User: The target is a tail assembly chaperone from Actinomycetes.

Target sequence: MTDNVIPENAIDFDAILAKRQEEVGSRDRFPLVFAGQTWWVMDPTLADDTWTEELRDLGYEQDEDGNVIEDDEGNPIELDSVDTVALVEHYLGTKQWEKFREAGGQSSYVLQALKIHLERQSDKDADGRPTQRSRSSRAIRRRSKRR

Starting minibinder sequence: SKMEEFRERLDEFLEKASKLSEDDKEDRREIRKLIKEFIDFIFENFGFEEVIILAKIVIKGIVDKGLDVILFEFLYHFNVAKYEEKKRKAEEEQ

Here is the predicted structure of the unmutated complex.
């Protein structure tokens, strides 16, 4: 049975991804231009579950084959911090990362691109629409300043 | 109110994180702890759609303070937490 009624207030993610494909050229990545080429960086807010599970594994010790190492109790061994180069490689994917490095690309370029991308998204959300934050935050900030 | 507490915790988080060095092993452990505790607070006190909006506010705060290394640690832990919460909700509906 096909249900043609979409509930009011539903978040239509199919429409969101389709709009991104039309406007950006990718459903889940944003473009970085370097060395005369476009490199597609994962937008972590749009990443699928498989990508996210692989990201999670980067925070744990792995053997040479990329398998998460477990202690005697069967628990993965958490790293103190996630390796930045490994994160960047995951954001680009191995194939792009290899070519990006060959073109002279640096992990810092991807980090800066991600920073800029996220900053732009924050500015769009603040673009003129009232939000619960806008109305409530003004009152809260006045109280907080007295502290 | 939850939003007032969020703002106070965000200010505290950013202040504490700004004093820590990415080059120091103990400081990186403390950064991870601060991030996880703040993310836990957000997911415990707000609905899933609100969490997404609040994360953008946190990201802007991190960027505005020039705390670039914190940005990637936060993104990592937030994405993992979001995935785990999404999975938990799906299991509850089963």

Model: All structures and outcomes here are model predictions, with no experimental test behind them.

User: The first step is F72L+K82R, in binder helix 4. F72 packs against target L111 and L114, while K82 grazes target P44 and T45. What happens?

Model: The modelled interface improves, and this becomes the reference. L72 keeps target L111 and trades L114 for T84 and L87, while R82 only brushes T45. Leucine may fit this largely nonpolar patch better than a rigid ring, though neither mutation is tried alone.

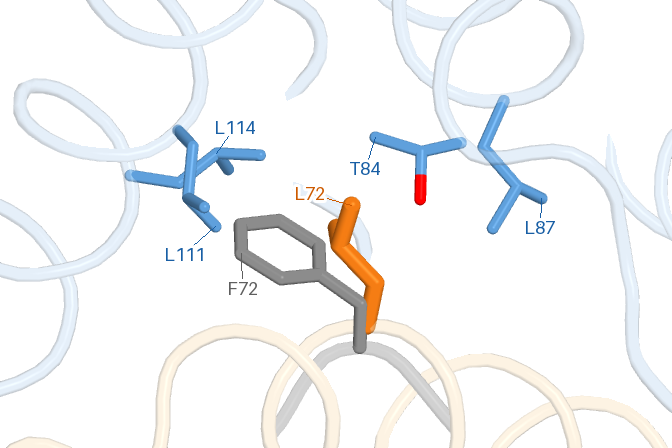
F72L with target T84, L87, L111 and L114, showing the old side chain in gray, the new in orange and target residues in blue. In every panel, a dashed line is a polar contact in that particular model; a bond that most other predictions lack is treated as absent in the text.

User: What about R28M+Y83F? R28, in helix 2, skims target D80 and S81. Y83, in helix 4, lies against target D49, T52 and E53, hydrogen bonding to E53.

Model: Predicted binding is about the same, so the reference stays. M28 packs on target D80 and S81, and F83 keeps the tyrosine's packing without its hydrogen bond. That bond may be dispensable, or the added packing may offset its loss.

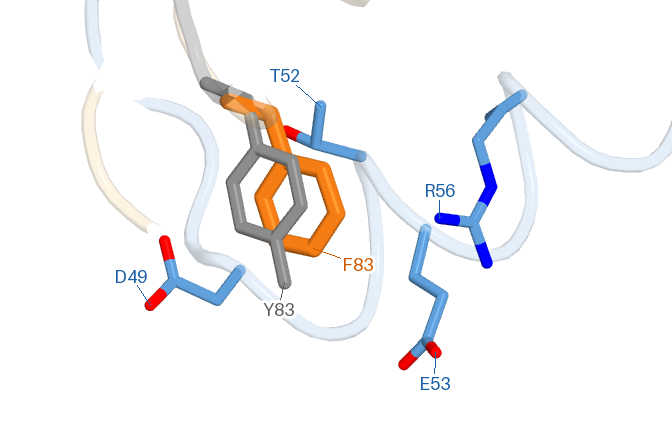
Y83F beside target D49, T52, E53 and R56.

User: Next is I59E+D64E, in helix 3. I59 rests on target L118, and D64 sits near the like charge of target E119.

Model: The pair is expected neither to help nor to hurt, and is dropped. E59 still touches target L118, while E64 has no steady partner. Easing a repulsion could balance placing a charge against leucine.

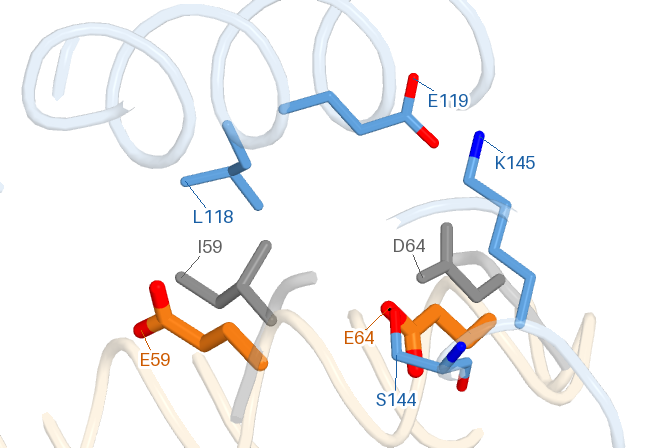
D64E and I59E with target L118, E119, S144 and K145.

User: And V80M+Y83L, in helix 4? V80 contacts target R56, and Y83 again has target D49, T52 and E53.

Model: The modelled interface is about as good as before, so the reference holds. M80 also reaches target L55, and L83 keeps its packing partners but loses the hydrogen bond. Binder E84 loses its salt bridge to target R56. Position 83 seems not to require a ring.

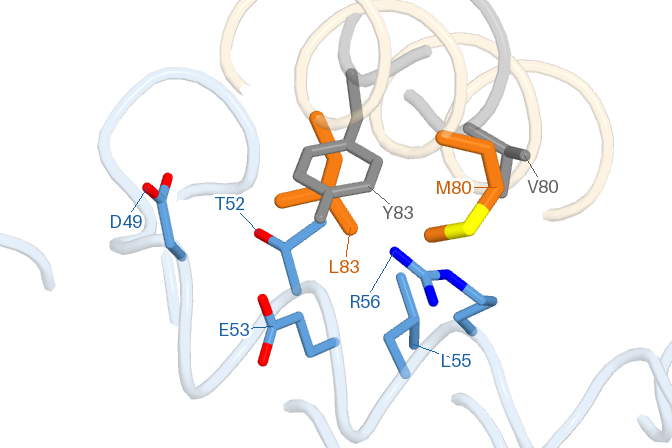
Y83L and V80M with target D49, T52, E53, L55 and R56.

User: How does E73D fare? E73, in helix 4, packs on target S81 and hydrogen bonds to the backbone of V82.

Model: Predicted binding hardly moves, and glutamate stays. The shorter aspartate only grazes target V82, which suggests the glutamate's contacts bring little net benefit.

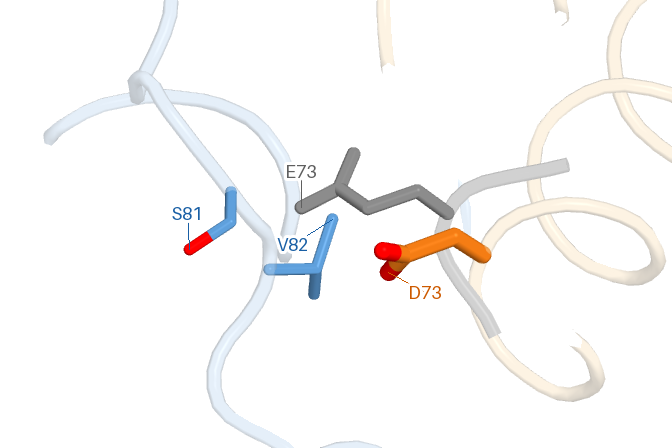
E73D next to target S81 and V82.

User: Then K25N+E84T. K25, in helix 2, brushes target D80, and E84, in helix 4, forms a salt bridge with target R56.

Model: No real change in stability is predicted, and neither is kept. Both new residues lack steady target contacts. The salt bridge may be worth little because water competes for exposed charges.

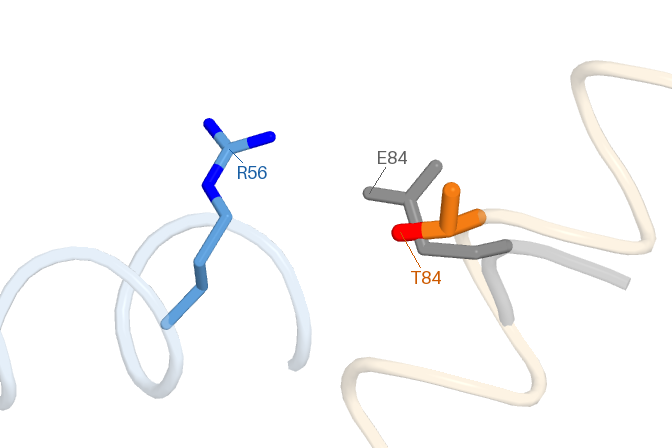
E84T near target R56.

User: What of L71G+N79L, in helix 4? L71 packs on target K115, and N79 lightly touches target P44, T52 and L55.

Model: This is predicted to stabilize the complex and becomes the reference. Binder L79 packs against target P44 and L55, nonpolar partners that plausibly suit leucine better than an amide. G71 has no steady contact, but binder D64 gains a salt bridge to target K115, perhaps using the vacated room. Other salt bridges, from binder R32 and K56, are lost. The credit cannot be divided between the mutations.

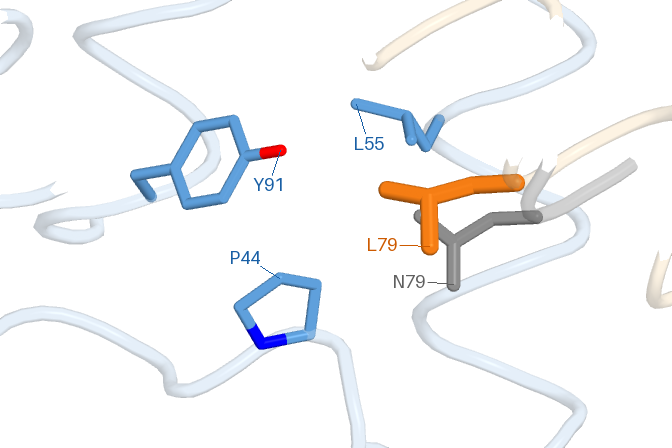
N79L with target P44, L55 and Y91.

User: Next, K25P+V69F. K25 is just in reach of target D80, and V69, in helix 4, of target T84.

Model: Predicted binding stays level, leaving the reference in place. Neither P25 nor F69 engages the target steadily. Proline may be tolerated because position 25 lies near the start of its helix.

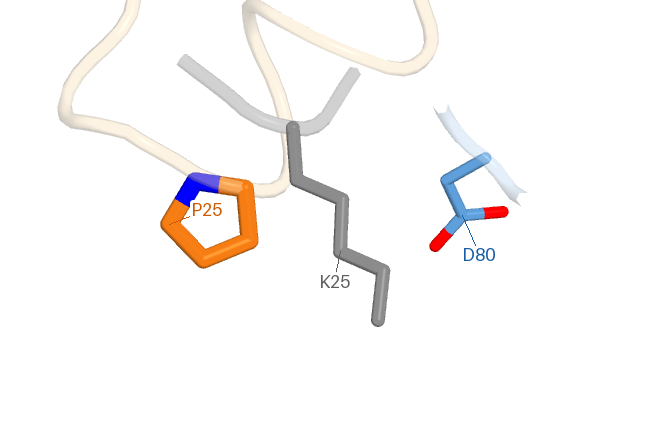
K25P near target D80.

User: What does E73Q do? In the current reference, E73 only skims target S81 and V82.

Model: Predicted binding is stronger, making this the new reference. Q73 packs on both residues and hydrogen bonds to the backbone of target V82, while binder R32 regains its salt bridge with target E78. This target loop is acidic, so glutamine probably gains by keeping glutamate's reach while shedding the charge that both glutamate and aspartate carry.

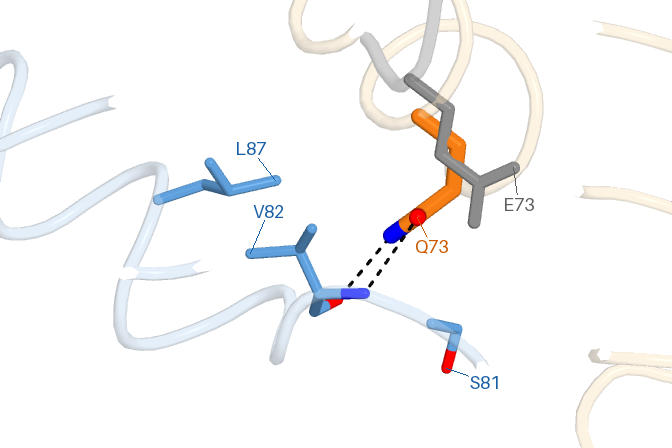
E73Q with target S81, V82 and L87.

User: And K56L+V63I, in helix 3? K56 packs on target L118 and hydrogen bonds to its backbone. V63 sits against target L111 and K115.

Model: The modelled interface deteriorates sharply, and the pair is rejected. No reliable bound arrangement emerges, so there are no new contacts to read. Either the lost hydrogen bond or crowding by isoleucine could be responsible.

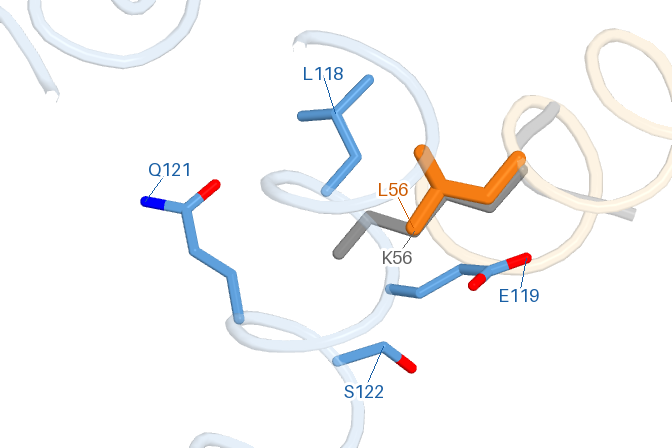
K56L overlaid on the reference pose, with target L118, E119, Q121 and S122.

User: How about V69Y? V69 has only that faint contact with target T84.

Model: It is expected to make little difference and is set aside. Y69 packs on and hydrogen bonds to target S81, while binder K25 loses contact with target D80. As with phenylalanine, a ring here brings no evident gain.

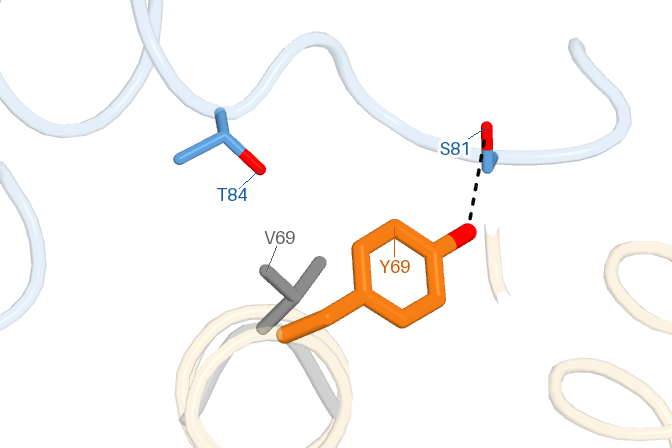
V69Y with target S81 and T84.

User: What about K56L alone, replacing the lysine that bonds to target L118?

Model: It is predicted to destabilize the complex severely, so lysine stays. Again the binder has no dependable placement. K56L therefore suffices to explain the earlier drop, leaving the effect of V63I unknown. Leucine can pack, but its side chain cannot donate a hydrogen bond, which may be what this site needs.

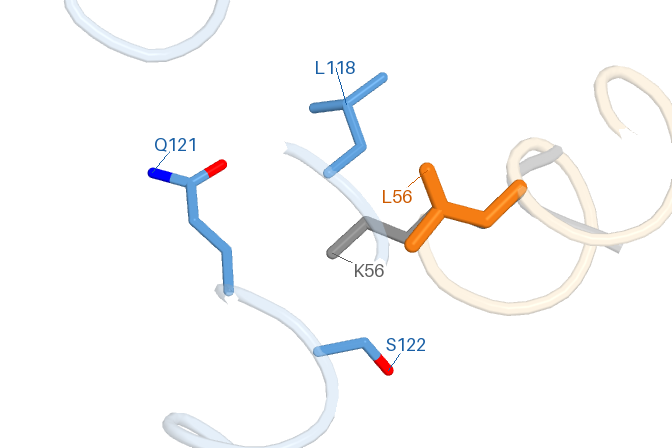
K56L superimposed on the reference pose, beside target L118, Q121 and S122.

User: Next is R32Y+D68Q. R32, in helix 2, packs on target E78 and D80, with a salt bridge to E78 and a hydrogen bond to the backbone of target L79. D68, in helix 4, contacts target S108 and L111.

Model: Predicted binding is weaker, and the reference stands. Y32 packs on and hydrogen bonds to target E78, but the salt bridge, backbone bond and D80 contact vanish. Q68 keeps its partners. Removing a positive charge from beside the acidic loop is the likelier cause, although it is not isolated.

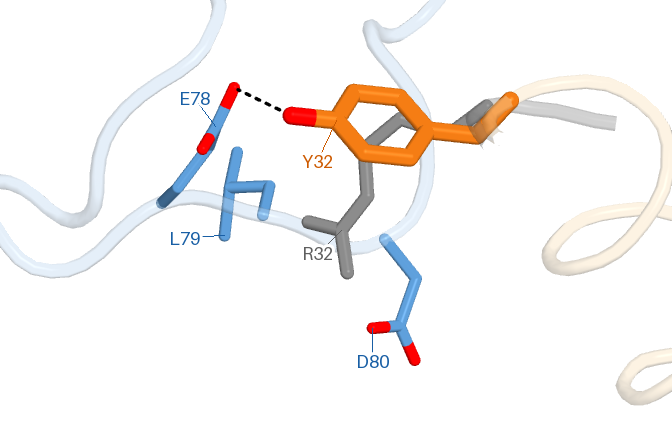
R32Y with target E78, L79 and D80.

User: And G47S? G47 lies in a binder loop, with no steady target contact.

Model: The modelled interface is essentially unchanged, and glycine stays. S47 does not engage the target either, and the loop apparently accommodates a small side chain.

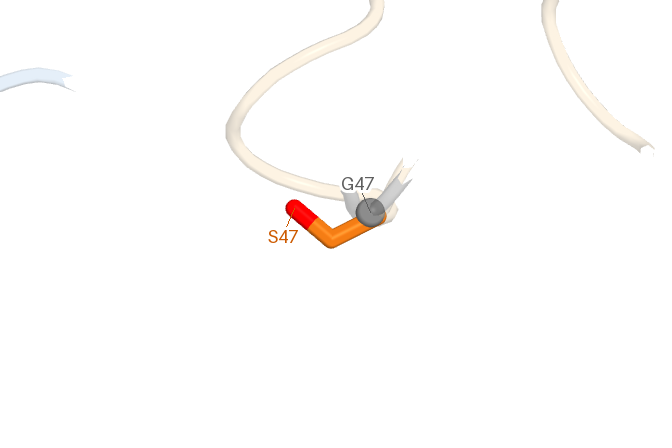
G47S with the old binder overlaid on the new pose, and no target residue near enough to draw.

User: What about F38L? F38, in helix 2, also has no steady target contact.

Model: This is expected to hurt badly and is discarded. The variant has no trustworthy bound position. Target contacts do not explain this, but the ring may support the binder's own core.

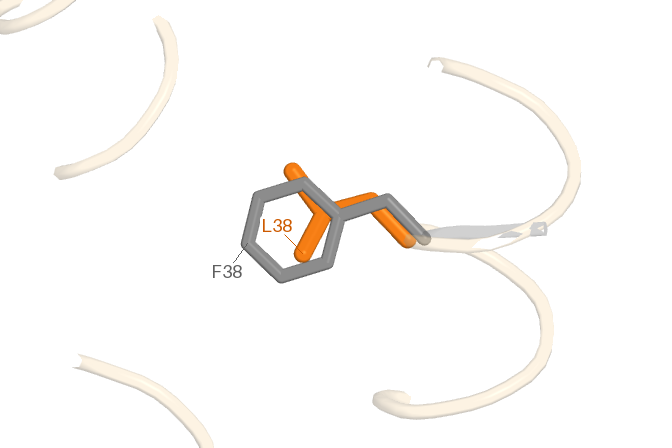
F38L overlaid on the reference pose, with no target residue close enough to show.

User: Which design is best overall, and what does this target want?

Model: The best carries L71G+F72L+E73Q+N79L+K82R, with a confidently modelled interface and much stronger predicted binding than the start.

Final sequence: SKMEEFRERLDEFLEKASKLSEDDKEDRREIRKLIKEFIDFIFENFGFEEVIILAKIVIKGIVDKGLDVIGLQFLYHFLVARYEEKKRKAEEEQ

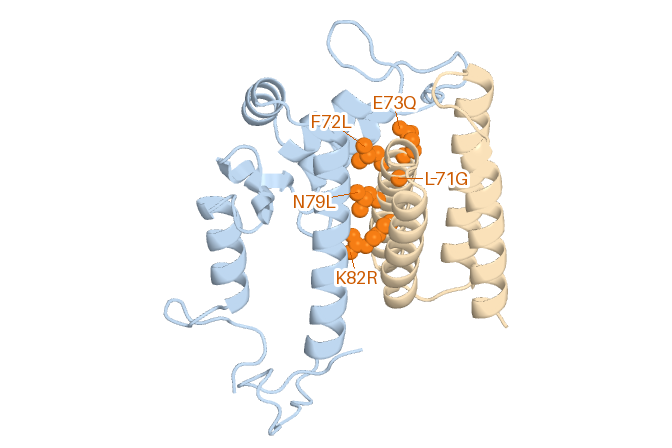
The whole final complex, with the target pale blue, the binder pale orange and side chains that differ from the start as orange spheres.

The predictions favor a binder whose helix 4 offers nonpolar side chains, with L72 against target L111 and L79 against target P44 and L55, though both arrived with a second mutation. Binder Y76, never varied, spans target L55, R56, G59, V82 and L87. Position 83 covers target D49, T52 and E53, and appears to accept tyrosine, phenylalanine or leucine.

At the target's acidic loop, they favor neutral glutamine at binder position 73 and positive charge from helix 2, where R29 pairs with target D80, and R32 and K36 with target E78. In helix 3, they favor keeping K56 bonded to the backbone of target L118, while V63 and D64 meet target K115.

Extra bulk at binder position 69 or 80 shows no predicted gain. The changes to avoid are leucine at 56 or 38, a return to an acid at 73 and, less certainly, loss of the arginine at 32.